# Substitutions in a minibinder against HSE1

The target was the class E vacuolar protein-sorting machinery protein HSE1 from the Fusarium solani species complex.

Target sequence: MFRASAAGPYDDVVIKATDESFTSEDWGAIIEVCDKVSGDQNGPKEAVQSIIRRLAHRNANVQLYTLEVRFACCLYVSSTNSHIARPCACAKLR

Starting binder sequence: SPIAEYYIKKIEGMARQFPQLRDDAEEAIREVRSAAENLSPDAAMERMEEIKTRMLRLVLDAYRQ

Every structure and binding outcome here was computed, and none was measured.

## 1. K9R

With K9R in place, predicted binding was about the same, and the starting design remained the incumbent. On the binder's first helix, Lys9 had only grazed target Thr23 and Ser24, whereas Arg9 formed a salt bridge with target Glu25. Such pairs can gain little when water competes for both charges.

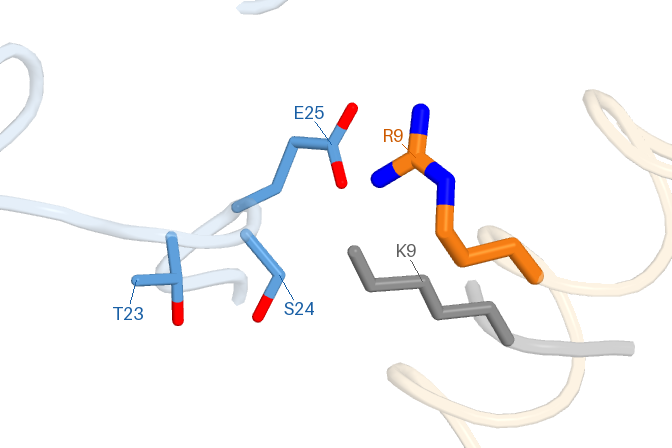
K9R near target Thr23, Ser24 and Glu25, with the old side chain gray, the new one orange and target residues blue. Throughout, dashed lines are the polar contacts of just the one model drawn; only those that persist from model to model count as bonds in the text.

## 2. V59N

Carrying V59N, the binder was predicted to bind less readily, so Val59 stayed. Both side chains rested against target Ile31 from the binder's third helix, but a polar amide probably suited that hydrocarbon neighbour poorly. Binder Gln17 also lost its hydrogen bond to the backbone of target Trp27.

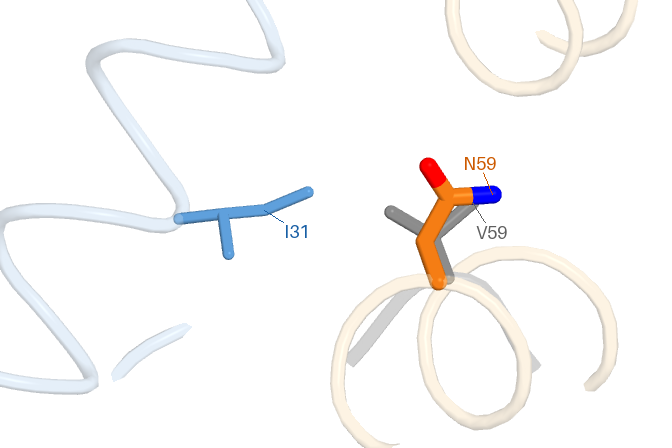
V59N beside target Ile31.

## 3. M14I

For M14I, predicted binding was down, and the substitution was dropped. Like methionine, isoleucine touched target Trp27 from the first helix, but binder Lys10 no longer lay against that residue. Isoleucine branches close to the backbone, and this stiffer shape may have fitted less well around the ring.

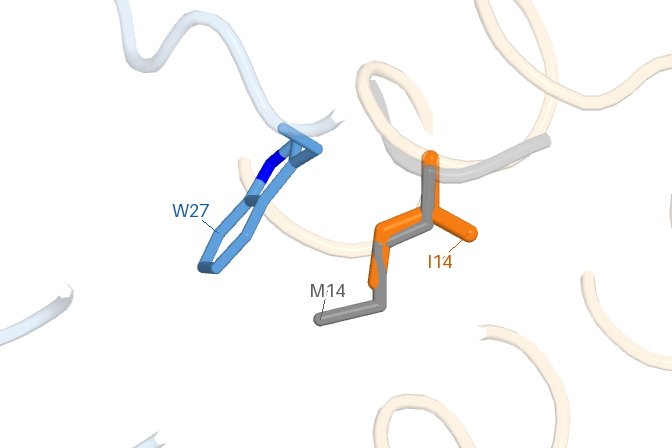
M14I beside target Trp27.

## 4. F18R

Introducing F18R lowered predicted binding sharply, and the incumbent stood. Phe18, in a binder loop, had covered target Trp27, Gly28 and Ile31. The variant could not be placed reliably on the target, so its contacts were unknown, although a charge would plausibly be unwelcome on this nonpolar patch.

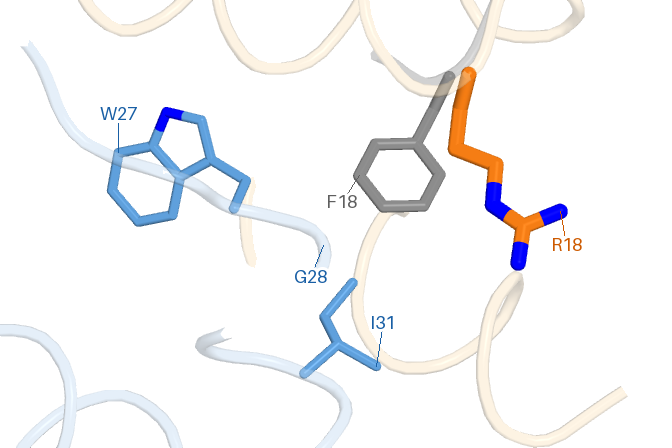
F18R laid onto the earlier design's pose, with target Trp27, Gly28 and Ile31.

## 5. F18I and L56R

With F18I and L56R together, the binder was predicted to hold the target more loosely, and neither was kept. Ile18 made no lasting contact with the patch that Phe18 had covered. On the third helix, Arg56 retained leucine's contacts with target Trp27, Phe71 and Leu75, lost Ala72 and formed a salt bridge with Glu68.

The binder also shifted, and its Lys10 lost hold of target Trp27 and Glu68. Poorer nonpolar packing may have outweighed the new salt bridge, but neither substitution could be blamed alone.

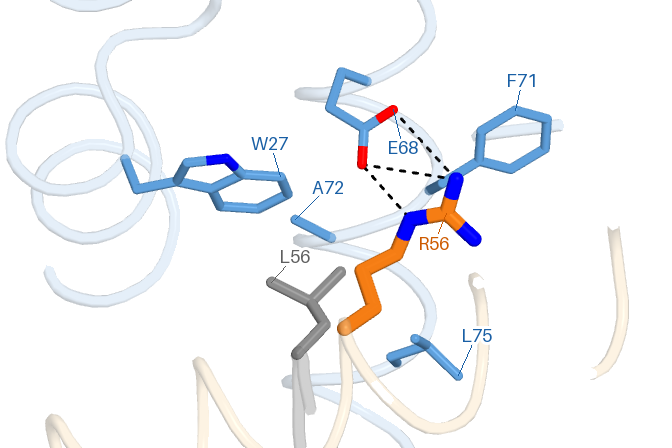
L56R among target Trp27, Glu68, Phe71, Ala72 and Leu75.

## 6. K10R

K10R rendered the binder less sticky in the prediction and was set aside. From the first helix, Lys10 had formed salt bridges with target Glu25 and Glu68 while lying against Trp27. Arg10 engaged only Glu25. Since the charge was unchanged, side-chain shape was the likelier cause.

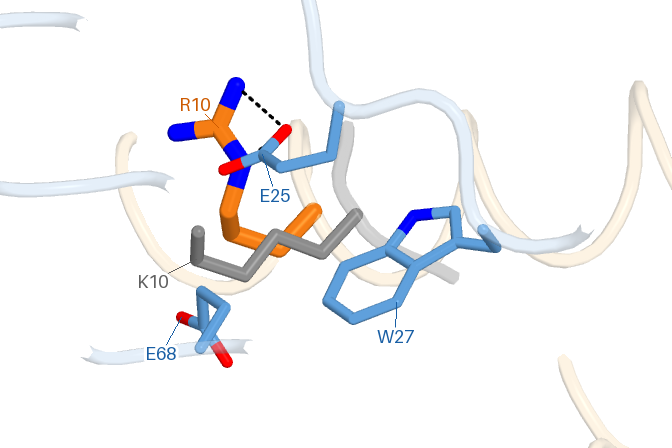
K10R with target Glu25, Trp27 and Glu68.

## 7. K10N and R57H

With K10N and R57H in place, the binder was predicted to bind far better and became the incumbent. Asn10 gave up lysine's salt bridges but stayed against target Trp27 and gained a backbone hydrogen bond with it. On the third helix, Arg57 had leaned on target Leu75, whereas His57 only brushed Leu75 and Ser79.

Elsewhere, binder Tyr6 and Gln17 gained hydrogen bonds to target Glu68 and Asp26, respectively. Binder Lys9 paired with target Glu25, while binder Leu60 left target Leu75. A shorter residue at position 10 may have let its neighbours settle against the target, though the credit belonged to the pair.

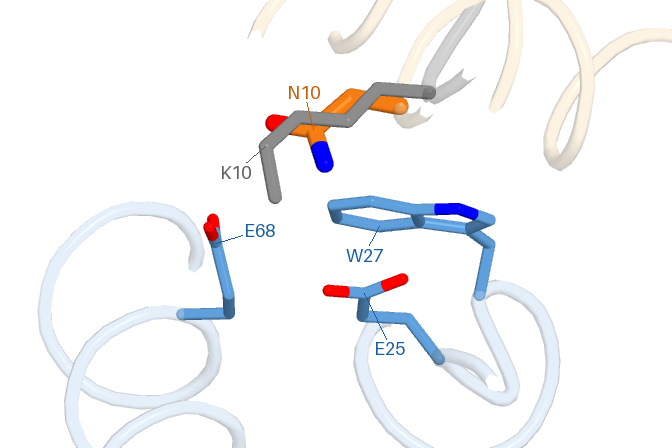
K10N with target Glu25, Trp27 and Glu68.

## 8. T53A

Once T53A was added, the binder was expected to bind more readily, and this design became the incumbent. Both residues touched target Leu75 from the third helix, so the contacts did not explain the gain. Alanine's greater preference for helices may have contributed.

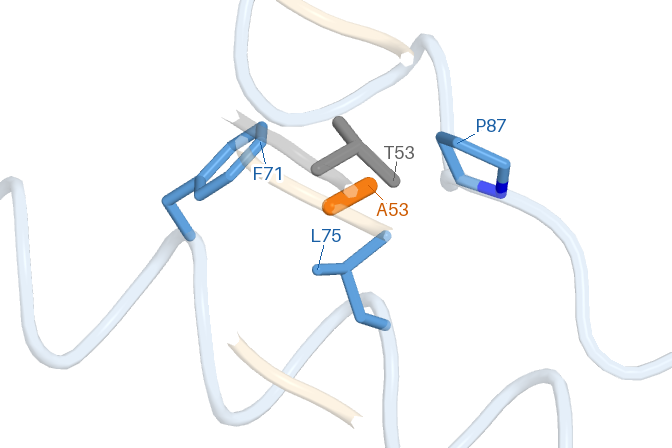
T53A with target Phe71, Leu75 and Pro87.

## 9. N10S and L60D

The prediction for N10S with L60D was a steep fall in binding, and both were discarded. Ser10 merely skimmed target Trp27, without asparagine's hydrogen bond. On the third helix, Leu60 had touched target Ile31, Asp35 and Tyr76, whereas Asp60 kept only Tyr76, adding a hydrogen bond to it. Repulsion from target Asp35 and a weaker hold on Trp27 were both plausible causes.

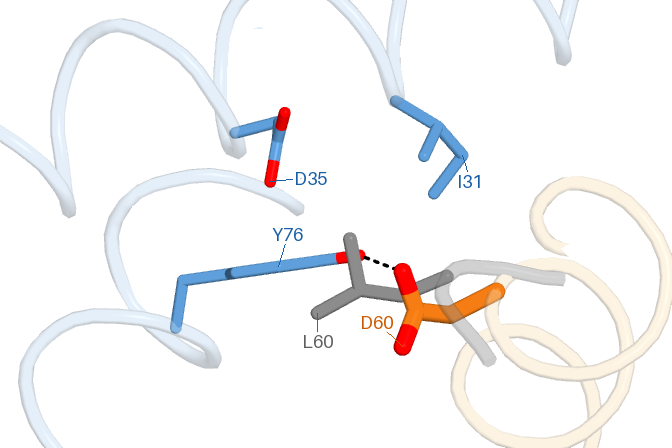
L60D with target Ile31, Asp35 and Tyr76.

## 10. G13V and Y63K

Introducing G13V and Y63K lowered predicted binding, leaving the incumbent in place. On the first helix, Val13 met target Ser24 and Trp27, where glycine had made scant contact. Near the end of the third helix, Lys63 kept tyrosine's contacts with target Ile31 and Glu32 but lost Asp35. Hydrogen bonds from binder Asn10 to target Trp27 and from binder Gln17 to target Asp26 and Gly28 disappeared, while Gln17 gained one to the backbone of target Glu25. The effects of the two substitutions could not be separated.

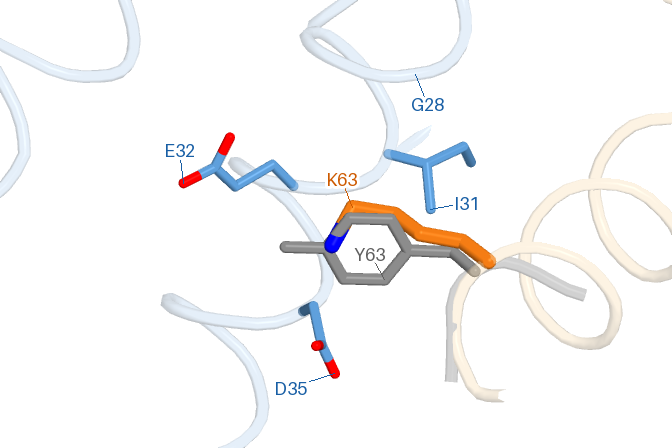
Y63K with target Gly28, Ile31, Glu32 and Asp35.

## 11. N10M and Q17G

As for N10M with Q17G, modelled binding was far looser, and neither was retained. Met10 still touched target Trp27 but lacked asparagine's hydrogen bond. On the same helix, Gly17 lost glutamine's hydrogen bonds to target Asp26 and the backbone of Trp27 and Gly28. Removing this polar network probably hurt, and glycine may also have destabilized the helix.

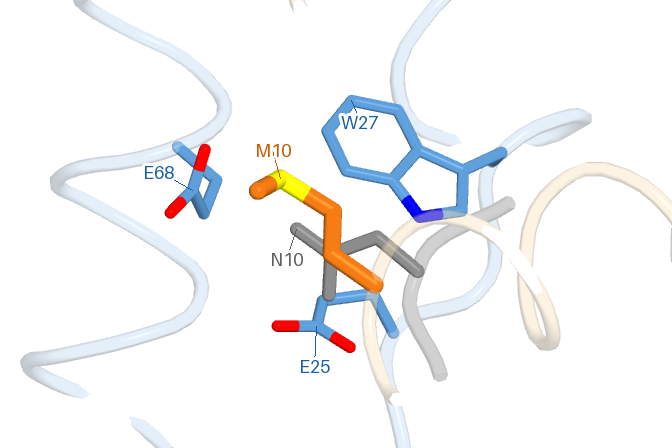
N10M with target Glu25, Trp27 and Glu68.

## 12. L56G

L56G left the modelled binder far less sticky, so Leu56 stayed. Leucine had nestled among target Trp27, Phe71, Ala72 and Leu75, whereas glycine scarcely reached Phe71 and Leu75. Binder Asn10 and Phe18 also lost packing against target Trp27 and Gly28, respectively. Removing the side chain probably opened a gap in the hydrophobic centre of the interface.

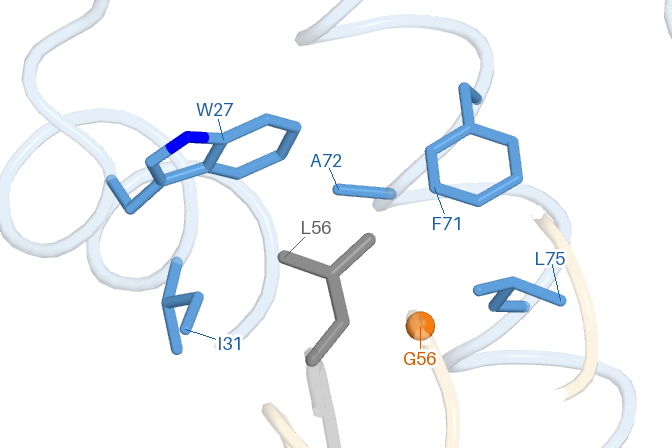
L56G among target Trp27, Ile31, Phe71, Ala72 and Leu75.

## 13. M14E

With M14E in place, predicted binding was far worse, and the incumbent held. Met14 had rested on target Trp27, but the variant gave no trustworthy arrangement of the complex. The likely difficulty was the cost of stripping water from a carboxylate to bury it beside an aromatic ring.

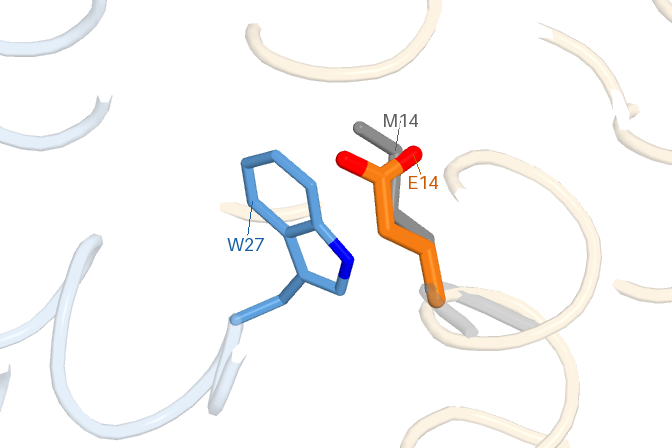
M14E laid onto the earlier design's pose, with target Trp27.

## 14. K9R

Given K9R in this newer background, the binder was predicted to bind much as before, and Lys9 stayed. Neither side chain held a steady contact with the target. As in the first design, the choice between these positive residues seemed to matter little.

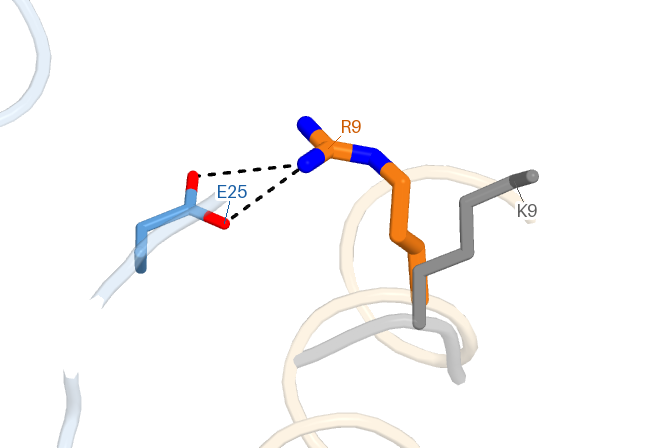
K9R with target Glu25.

## 15. L60R

For L60R, predicted binding was up, making this design the incumbent. Arg60 preserved leucine's contacts with target Ile31, Asp35 and Tyr76 and added a salt bridge to Asp35. Its hydrocarbon stem probably stood in for leucine while its tip matched the nearby acid, consistent with the poor showing of the design containing Asp60.

Other contacts moved too. Binder Tyr6 and Tyr7 came against target Phe71 as binder Lys52 left it, binder Ala53 parted from target Leu75, and binder Asn10 lost its hydrogen bond with target Trp27.

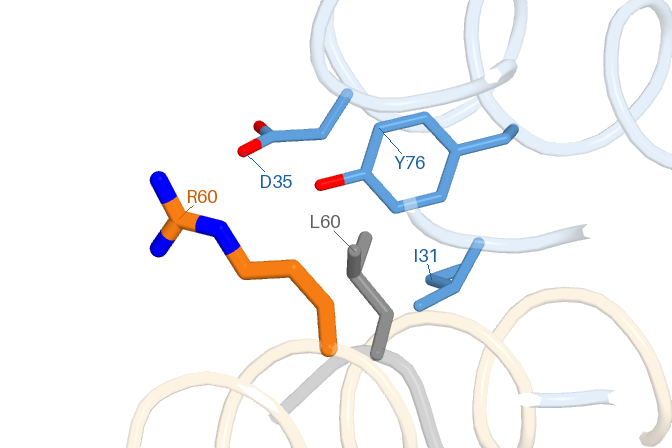
L60R with target Ile31, Asp35 and Tyr76.

## 16. Y63R

Introducing Y63R left predicted binding about level, and it was not adopted. Tyr63 had lain against target Gly28, Ile31 and Glu32, hydrogen-bonding to the last. Arg63 formed a salt bridge with Glu32 and a hydrogen bond to the Gly28 backbone but lost Ile31, while binder Phe18 lost target Trp27. Polar gains may have balanced packing losses.

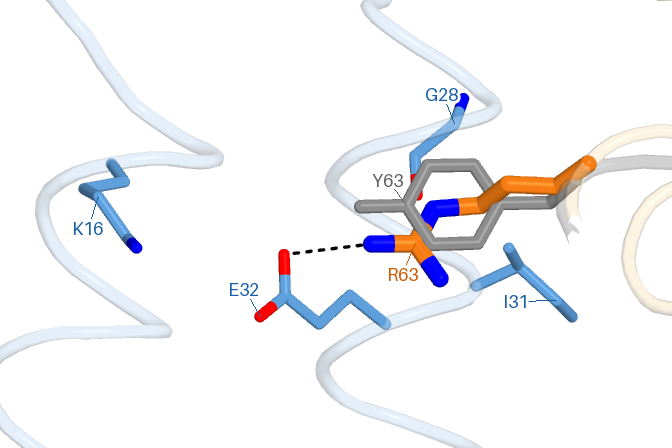
Y63R with target Lys16, Gly28, Ile31 and Glu32.

## 17. M14L

With M14L, the binder was predicted to hold about as tightly as the incumbent, so Met14 stayed. Leucine preserved the contact with target Trp27. Taken with the isoleucine and glutamate designs, this suggested a preference for a nonpolar side chain without a branch next to the backbone.

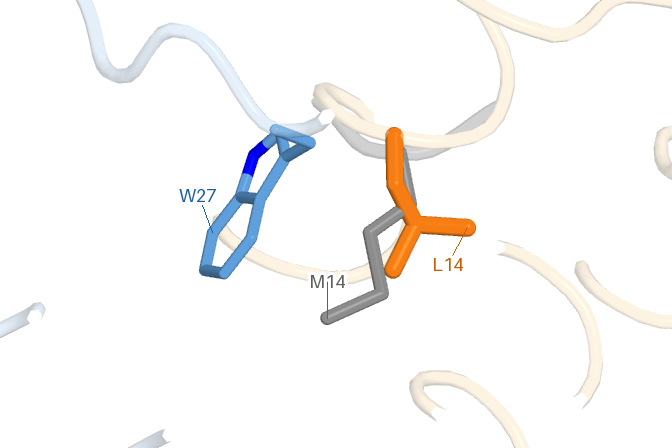
M14L beside target Trp27.

## 18. G13M

G13M made the modelled binder neither noticeably more nor less sticky and was not carried forward. Met13 lay against target Ser24 and Trp27, where glycine had only grazed Trp27. Meanwhile, binder Gln17 exchanged its hydrogen bonds to target Asp26 and Gly28 for one to the Glu25 backbone. The added packing brought no evident net benefit.

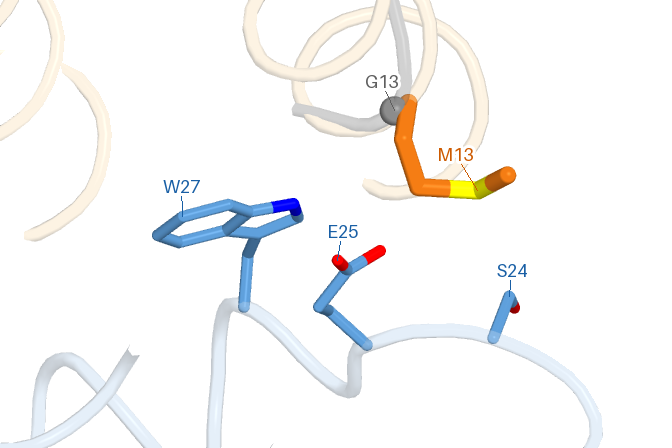
G13M with target Ser24, Glu25 and Trp27.

## 19. E46Y

With E46Y in place, predicted binding was about the same, and the incumbent remained. Glu46, on the binder's third helix, had no stable partner on the target. Tyr46 reached target Arg86 and Pro87 and hydrogen-bonded to Arg86, but these contacts were perhaps too peripheral to matter.

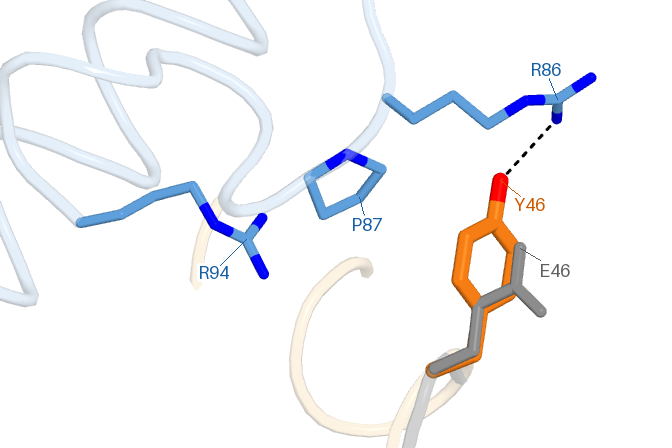
E46Y with target Arg86, Pro87 and Arg94.

## The best design and what the target favored

Design 15 was the best overall, carrying K10N, T53A, R57H and L60R, and it was predicted to bind far better than the start, with a confidently modelled interface.

Final sequence: SPIAEYYIKNIEGMARQFPQLRDDAEEAIREVRSAAENLSPDAAMERMEEIKARMLHLVRDAYRQ

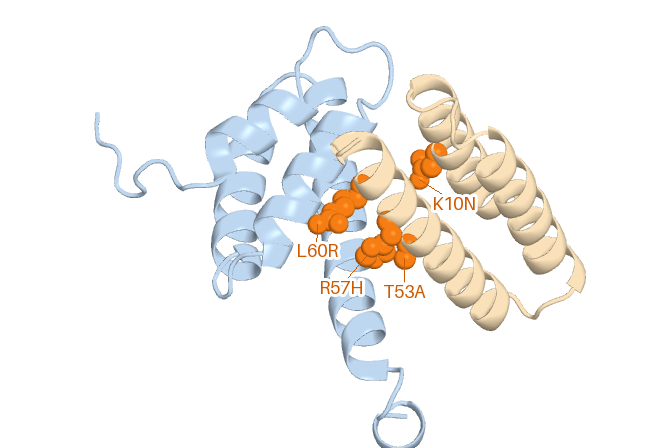
The final complex, with the target pale blue, the binder pale orange and side chains that differ from the start as orange spheres.

The predictions favored nonpolar cover for target Trp27, Ile31 and their neighbours, supplied by binder Phe18, Leu56, Val59 and either methionine or leucine at position 14. Beside this core, they favored binder Gln17, which hydrogen-bonded to target Asp26 through Gly28, and Asn10 together with His57, although these residues were judged only through paired substitutions. Alanine was preferred to threonine at binder position 53, and arginine at 60 combined packing with a charge complementary to target Asp35. Binder position 63 accepted tyrosine or arginine.

The predictions disfavored designs that put charged or polar groups into the core, replaced binder Leu56 or Gln17 with glycine, or set an acid near target Asp35. Extra contacts from binder positions 9, 13 and 46 offered no clear predicted advantage.